Researcher: The surface in question belongs to a PadR family transcriptional regulator from Nonomuraea, and a nanobody covers a loop, a helix and some adjoining strand residues.

The target sequence is MAGSPRMTPQTISVLRELLNDPLAEHYGLGLCKATGIAGGTLYPILIRLEEYGWVESRWDDPAAHQGRPPRRHYRITEDGLESGREAIARAGEKRRRAAGSRRPGIAGGTA

The starting nanobody is QVQLQESGGGLVQAGGSLRLSCAASGNISRFNRLGWYRQAPGKEREFVAAIFSNGITYYADSVKGRFTISRDNAKNTVYLQMNSLKPEDTAVYYCASAGATYWGQGTQVTVSS

Co-folded model of the target and the binder:
Amino acid sequence: MAGSPRMTPQTISVLRELLNDPLAEHYGLGLCKATGIAGGTLYPILIRLEEYGWVESRWDDPAAHQGRPPRRHYRITEDGLESGREAIARAGEKRRRAAGSRRPGIAGGTA
Amino acid sequence: QVQLQESGGGLVQAGGSLRLSCAASGNISRFNRLGWYRQAPGKEREFVAAIFSNGITYYADSVKGRFTISRDNAKNTVYLQMNSLKPEDTAVYYCASAGATYWGQGTQVTVSS
Repeated sequence: MAGSPRMTPQTISVLRELLNDPLAEHYGLGLCKATGIAGGTLYPILIRLEEYGWVESRWDDPAAHQGRPPRRHYRITEDGLESGREAIARAGEKRRRAAGSRRPGIAGGTA
Repeated sequence: QVQLQESGGGLVQAGGSLRLSCAASGNISRFNRLGWYRQAPGKEREFVAAIFSNGITYYADSVKGRFTISRDNAKNTVYLQMNSLKPEDTAVYYCASAGATYWGQGTQVTVSS
């Protein structure tokens, strides 16, 4: 899928959490807790990120749960790492322009 | 079964450098992402750096610009070049695969002031 998802504050929060540890696998409940976003909002975000190829998901190995239901876990992809960082930066730049930042000497270019 | 083994730790003065190695048993190309965590005494384990199979790298803010991760698929090895070391970099460093499914035993890095 080309392009980028809408960068709502909630989408940014999910991406930041995934980017904080790109080696980790995350369960939906853990992402809800870490971001403060309820599952009714969180799971549609994850679905959309997966549609864009920025997130991938897998079910746990059945042997690993020994009779418990498997859990679906999520992790950022290589595309998500690159595109997510760029999208977050672009969203921050757009916010600064819209706000008419009054910190010209301080607002110099840190990413 | 897969094993990861770290080496290259030691004692170094602040401002110095160390290069950590992580040797994997088996074909490292199966691991589409590998990286390093560290754990200082009394603190939680934290992410340090990751390298993906396509060569993309990612670093924690605390080490960005000072540490460089790389991989050599022919040698089944991942490296962490640590420059400009600070006392706060003192920790046990662990090599890990995605999802932390496989961990090494760790290598101690001690940076004296």

What is that surface like?

Modeller: The target's loop presents acidic D21 beside nonpolar P22 and L23. Its helix carries acidic E78, D79 and E82, along with L81 and R85. Every structure and outcome here is computed, not measured. Numbering is sequential along each chain, with no antibody scheme.

Researcher: The first round is Y58F in CDR2. The binder's Y58 hydrogen-bonds to the target's L19 backbone and rests against L19, P22, L81 and R85. Which way does binding move?

Modeller: Neither way, by prediction, so the starting design remains the template, our best so far. F58 gives up L19 but keeps the other contacts, suggesting that the hydroxyl adds little.

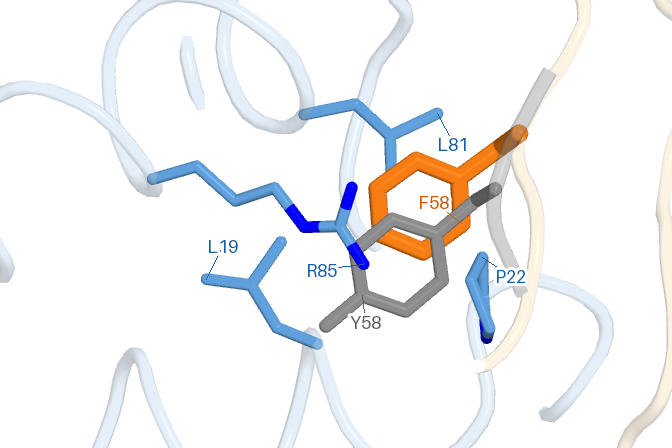
Y58F is shown with target L19, P22, L81 and R85, the old side chain in gray, the new in orange and the target's residues in blue. These views use one predicted model apiece and draw its polar contacts as dashes; the text counts only contacts that most of the models share.

Researcher: The binder's G35, in CDR1, only grazes target L23. Does G35D make the binder less effective?

Modeller: Yes, far less effective in the prediction, and the template stays. The variant has no reliable placement on the target, so there are no contacts to interpret. Plausibly a carboxylate is unwelcome in a tight space near nonpolar L23 and acidic D21.

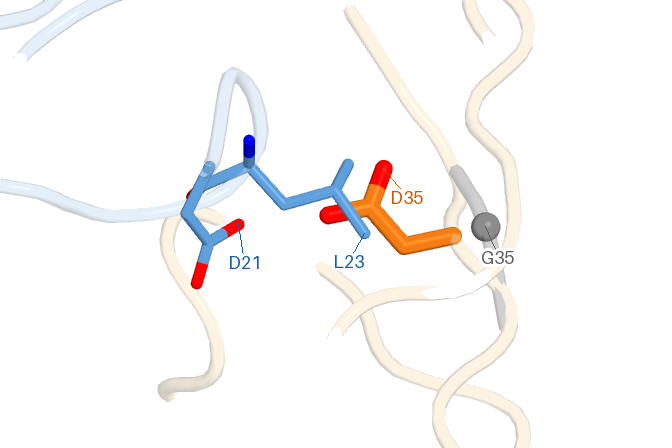
G35D is laid onto the earlier design's pose, with target D21 and L23.

Researcher: In CDR3, the binder's A100 also just brushes target L23. Should I expect A100H to leave binding intact or change it?

Modeller: Expect a change for the better, and this becomes the template. H100 hydrogen-bonds to target D21 and lies against L23 and A24. Its ring offers both a polar nitrogen and a flat face, which probably suits this mixed loop. That apparently outweighs the binder's F47 and A50 losing contact with L23, and its N54 easing away from E78.

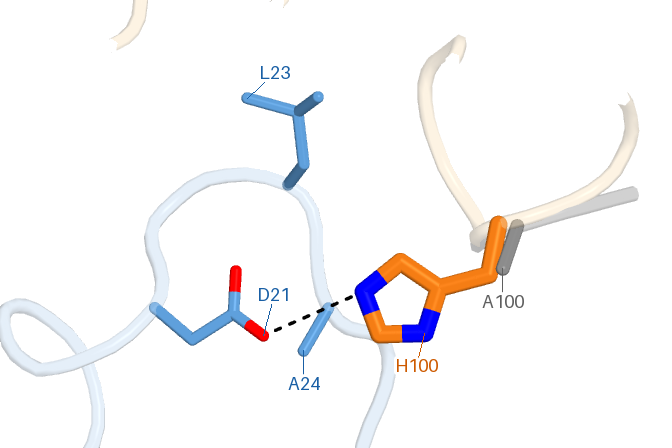
A100H is shown with target D21, L23 and A24.

Researcher: The binder's L34, in CDR1, has marginal contact with target L23. With L34R, does it hold on any differently?

Modeller: Not really; the predicted hold is as before, so we keep the template. R34 is just as marginal, so its charge seems to find no partner. The binder's A50 regains L23, while R33 loses its hydrogen bond to the target's P22 backbone.

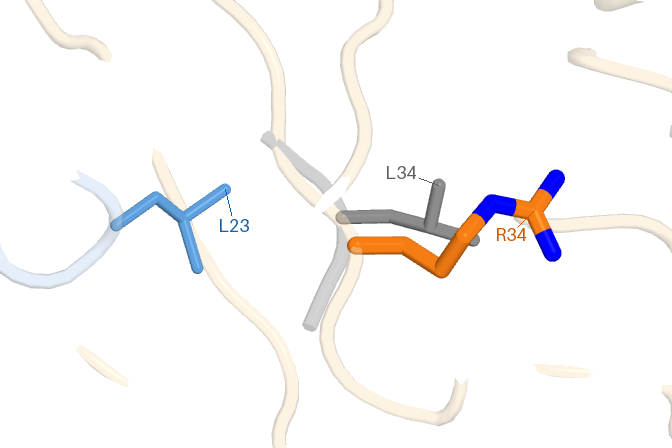
L34R is shown with target L23.

Researcher: Now Y58F on the template containing H100. The tyrosine still bonds to the target's L19 backbone and touches L19, P22, L81 and R85. How does the variant fare?

Modeller: About equally in the prediction, and it is not carried forward. F58 touches all the same residues and lacks only the hydrogen bond, which again looks dispensable.

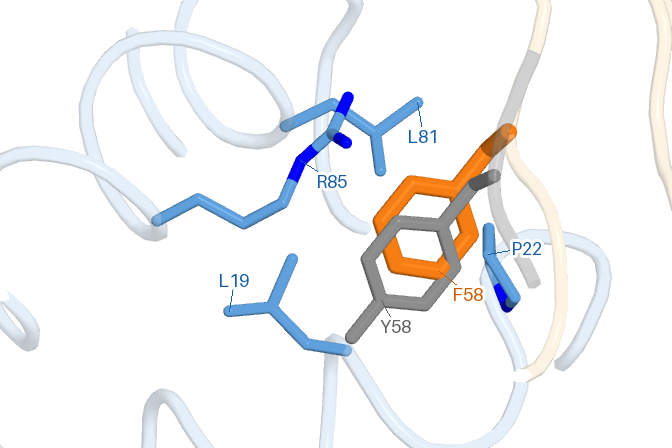
Y58F is shown on the newer template with target L19, P22, L81 and R85.

Researcher: The binder's F52, in CDR2, sits against target E78 and L81. In which direction does F52Y take binding?

Modeller: Steeply downward: predicted binding deteriorates, and F52 stays. No dependable pose emerges. Since tyrosine adds only a hydroxyl, I infer that this spot lacks either the room or a polar partner for it.

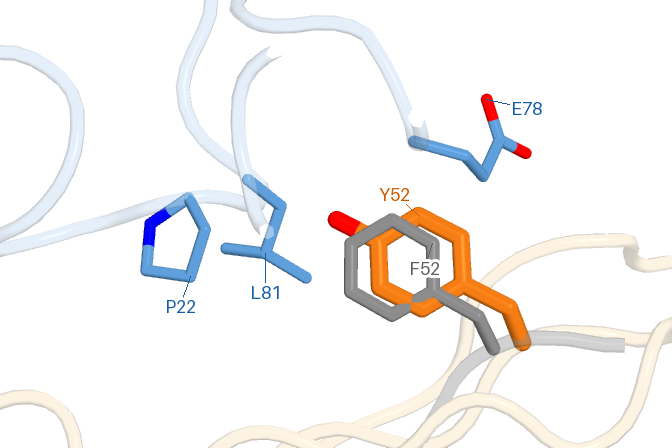
F52Y is shown with target P22, E78 and L81.

Researcher: The binder's R33, in CDR1, forms a salt bridge with target E56 and hydrogen bonds to the P22 and I76 backbones. It also touches L23 and the like-charged R75. Does R33N render the binder less effective?

Modeller: No, it is predicted to be equally effective, and the template is unchanged. N33 keeps only a faint touch on L23. However, the binder's A50 now meets L23, and F52 reaches P22 and L23. That contact, and relief from repulsion by R75, may offset the lost bonds.

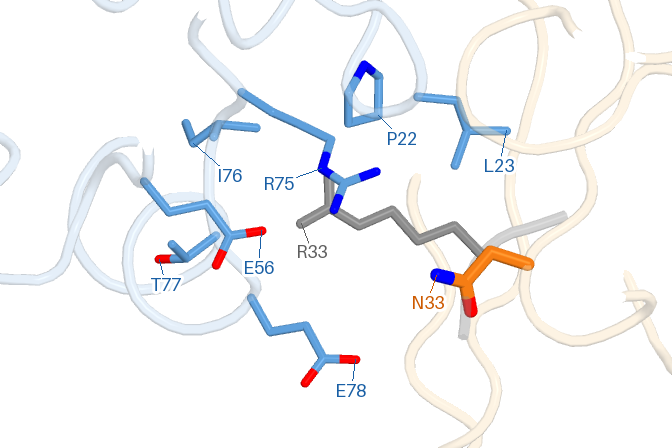
R33N is shown with target P22, L23, E56, R75, I76, T77 and E78.

Researcher: The binder's N54, in CDR2, now hardly reaches target E78. Would N54R leave binding intact or change it?

Modeller: It changes predicted binding for the better and joins the template. R54 forms salt bridges with target E78 and D79, lies along E78 and makes a backbone hydrogen bond to it. A long, positive side chain probably suits this acidic end of the helix. Meanwhile the binder's A50 gains L23 and F52 gains P22 and L23, while R33 loses P22, L23 and its close fit against R75.

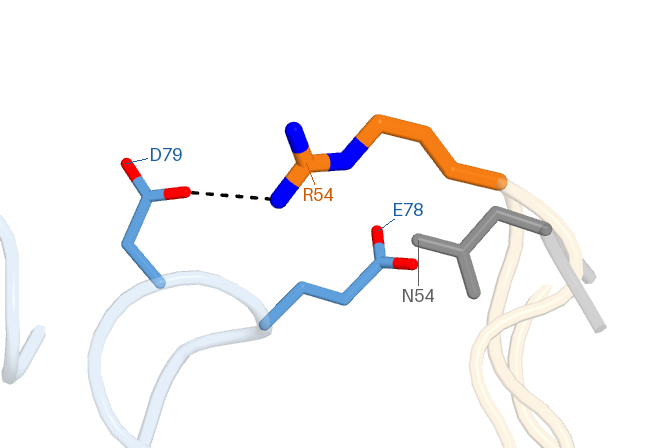
N54R is shown with target E78 and D79.

Researcher: Next is Y58A. The binder's tyrosine retains its bond to the target's L19 backbone and its contacts with L19, P22, L81 and R85. Does the hold differ?

Modeller: Yes, the binder is predicted to hold on better, and A58 enters the template. Alanine touches only L81, but the binder's I56 also gains L81, and T57 makes a backbone hydrogen bond to target R85. Removing the ring, which phenylalanine retained, may let this stretch of CDR2 settle against the helix.

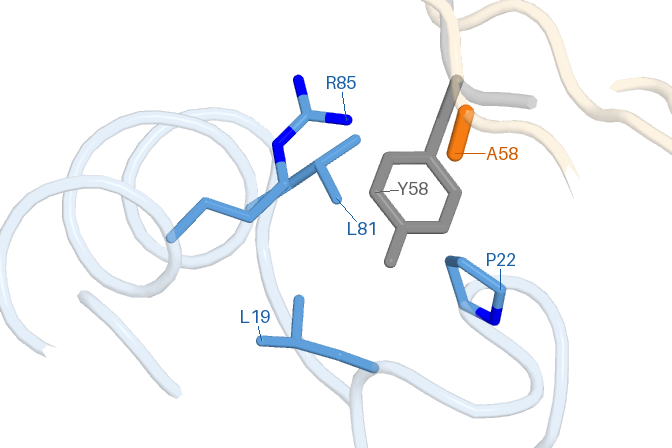
Y58A is shown with target L19, P22, L81 and R85.

Researcher: The binder's I56, also in CDR2, lies against target E78, L81 and E82. How does I56A fare against the template?

Modeller: It fares better in the prediction and is carried forward. A56 gives up L81, keeps E78 and E82, and adds a backbone hydrogen bond to E78. The binder's F52 also reaches target T77. The smaller side chain likely lets the backbone approach the helix more closely.

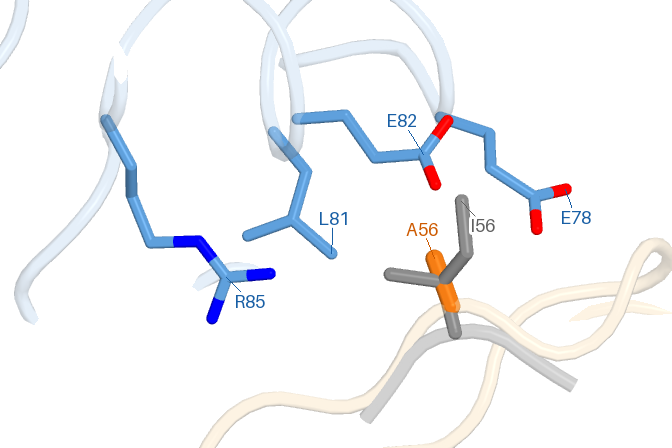
I56A is shown with target E78, L81, E82 and R85.

Researcher: The binder's S29, in CDR1, has no consistent contact with the target. Which way does S29R shift binding?

Modeller: No shift is predicted, so the template stands. R29 finds no lasting contact either. A positive charge seems to help only within reach of an acidic partner.

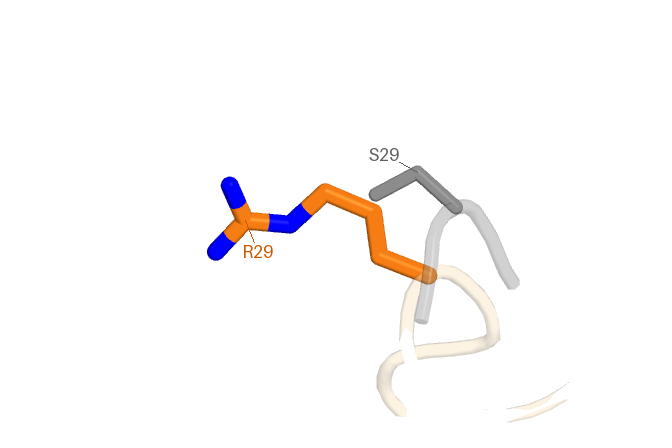
S29R is shown, with no target residue near enough to draw.

Researcher: The binder's A58 touches target L81. Does A58P make the binder less effective?

Modeller: Yes, it is predicted to be less effective, and we keep alanine. P58 touches target P22 as well as L81, but the binder's T57 loses its bond to R85, A56 loses E82 and F52 loses T77. Proline's constrained backbone may disturb the close fit that alanine permits.

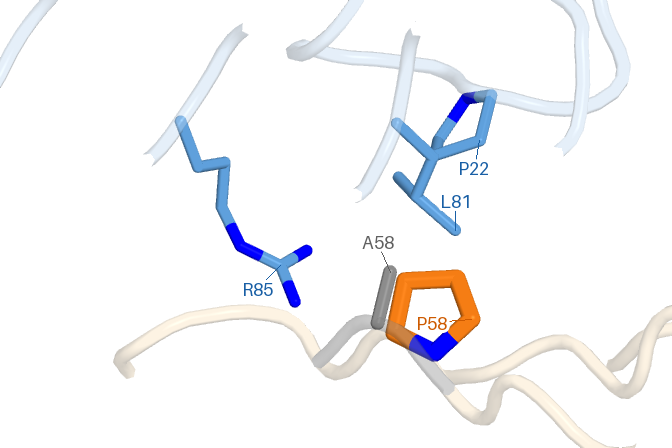
A58P is shown with target P22, L81 and R85.

Researcher: The binder's F52 now contacts target P22, L23, T77, E78 and L81. Should I expect F52G to leave binding intact?

Modeller: No, expect a large change for the worse; the template stays. G52 scarcely reaches even E78. The binder's R33 picks up T77, and A56 gains L81 as A58 loses it, but these shifts probably cannot replace a ring that fills the space between the target's loop and helix.

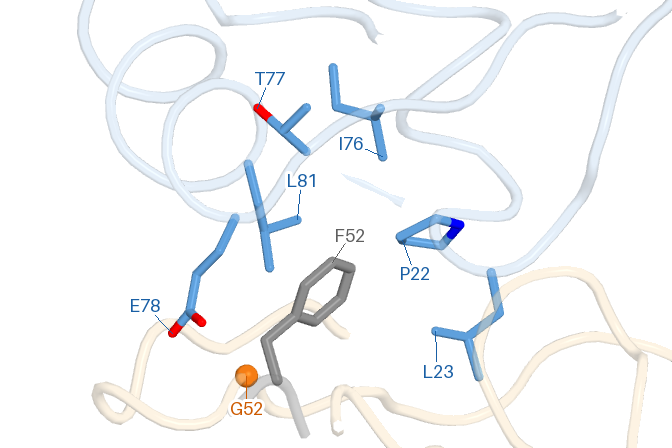
F52G is shown with target P22, L23, I76, T77, E78 and L81.

Researcher: The binder's G55, in CDR2, makes a backbone hydrogen bond to target E78. With G55D, does it hold on any differently?

Modeller: Not really; the modelled hold is the same, and G55 remains. D55 keeps that bond and adds no contact. A backbone interaction can survive a change of side chain, which may be why an acid is tolerated even beside this acidic helix.

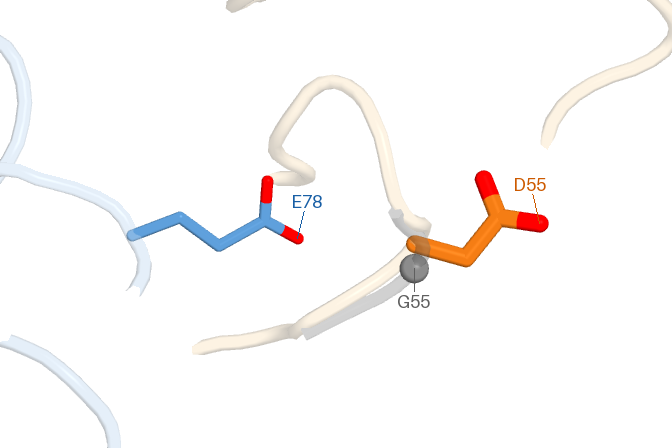
G55D is shown with target E78.

Researcher: In this template, the binder's R33 pairs with target E56, bonds to the I76 backbone, and touches L23 and the like-charged R75. How does R33Q fare?

Modeller: About equally, by prediction, so R33 is retained. Q33 trades those contacts for a hydrogen bond to target R75. The binder's R54 gains a salt bridge with E82, while S53 loses a hydrogen bond to E78. As with asparagine, gains and losses seem to balance.

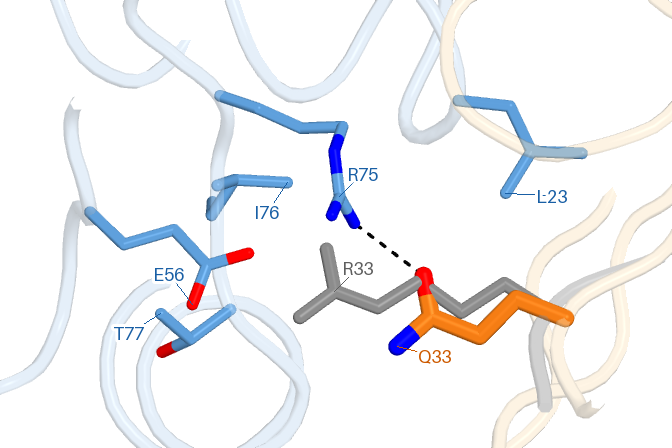
R33Q is shown with target L23, E56, R75, I76 and T77.

Researcher: Consider F52H, with the binder's phenylalanine still against target P22, L23, T77, E78 and L81. Which way does binding go?

Modeller: Sharply downward in the prediction, so the template is unchanged. H52 keeps E78 and L81 but loses P22, L23 and T77. Taken with tyrosine and glycine, this suggests that the site needs a nonpolar ring of just phenylalanine's size.

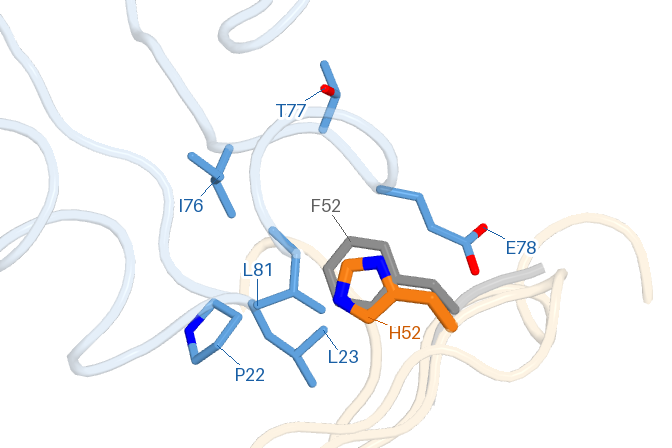
F52H is shown with target P22, L23, I76, T77, E78 and L81.

Researcher: Which design is best overall?

Modeller: The one combining A100H, N54R, Y58A and I56A. It is predicted to bind far better than the start, with a confidently modelled interface.

Its sequence is QVQLQESGGGLVQAGGSLRLSCAASGNISRFNRLGWYRQAPGKEREFVAAIFSRGATAYADSVKGRFTISRDNAKNTVYLQMNSLKPEDTAVYYCASAGHTYWGQGTQVTVSS

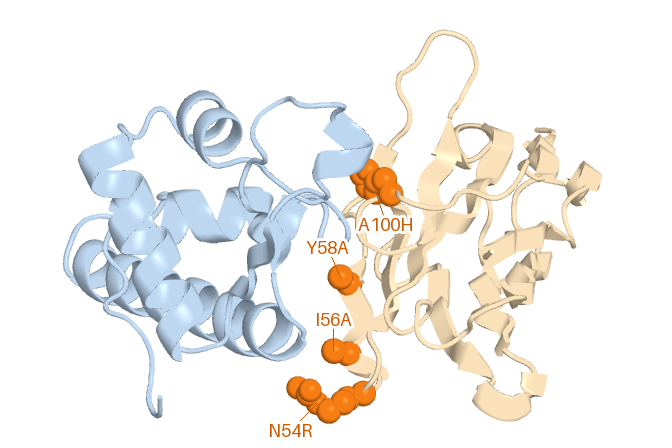
The final complex is shown with the target in pale blue, the binder in pale orange and the side chains that differ from the start as orange spheres.

Researcher: So what does this target want from a binder?

Modeller: The predictions favor phenylalanine at binder position 52, spanning the target's loop and helix. At the loop they favor histidine at 100, bonding to D21 and touching L23 and A24. The binder's Y37, F47, A50 and G99 also contact that loop, though no round varies them.

At the helix they favor arginine at 54, which pairs with target D79 in the final design, and small alanines at 56 and 58. These appear to support backbone hydrogen bonds from binder residues 53 to 56 to target E78, and from T57 to R85. Position 33 accepts asparagine or glutamine despite arginine's many contacts, and the replacements at 29, 34 and 55 make little difference.

The predictions argue against proline at 58, and strongly against aspartate at 35 or tyrosine, histidine or glycine at 52.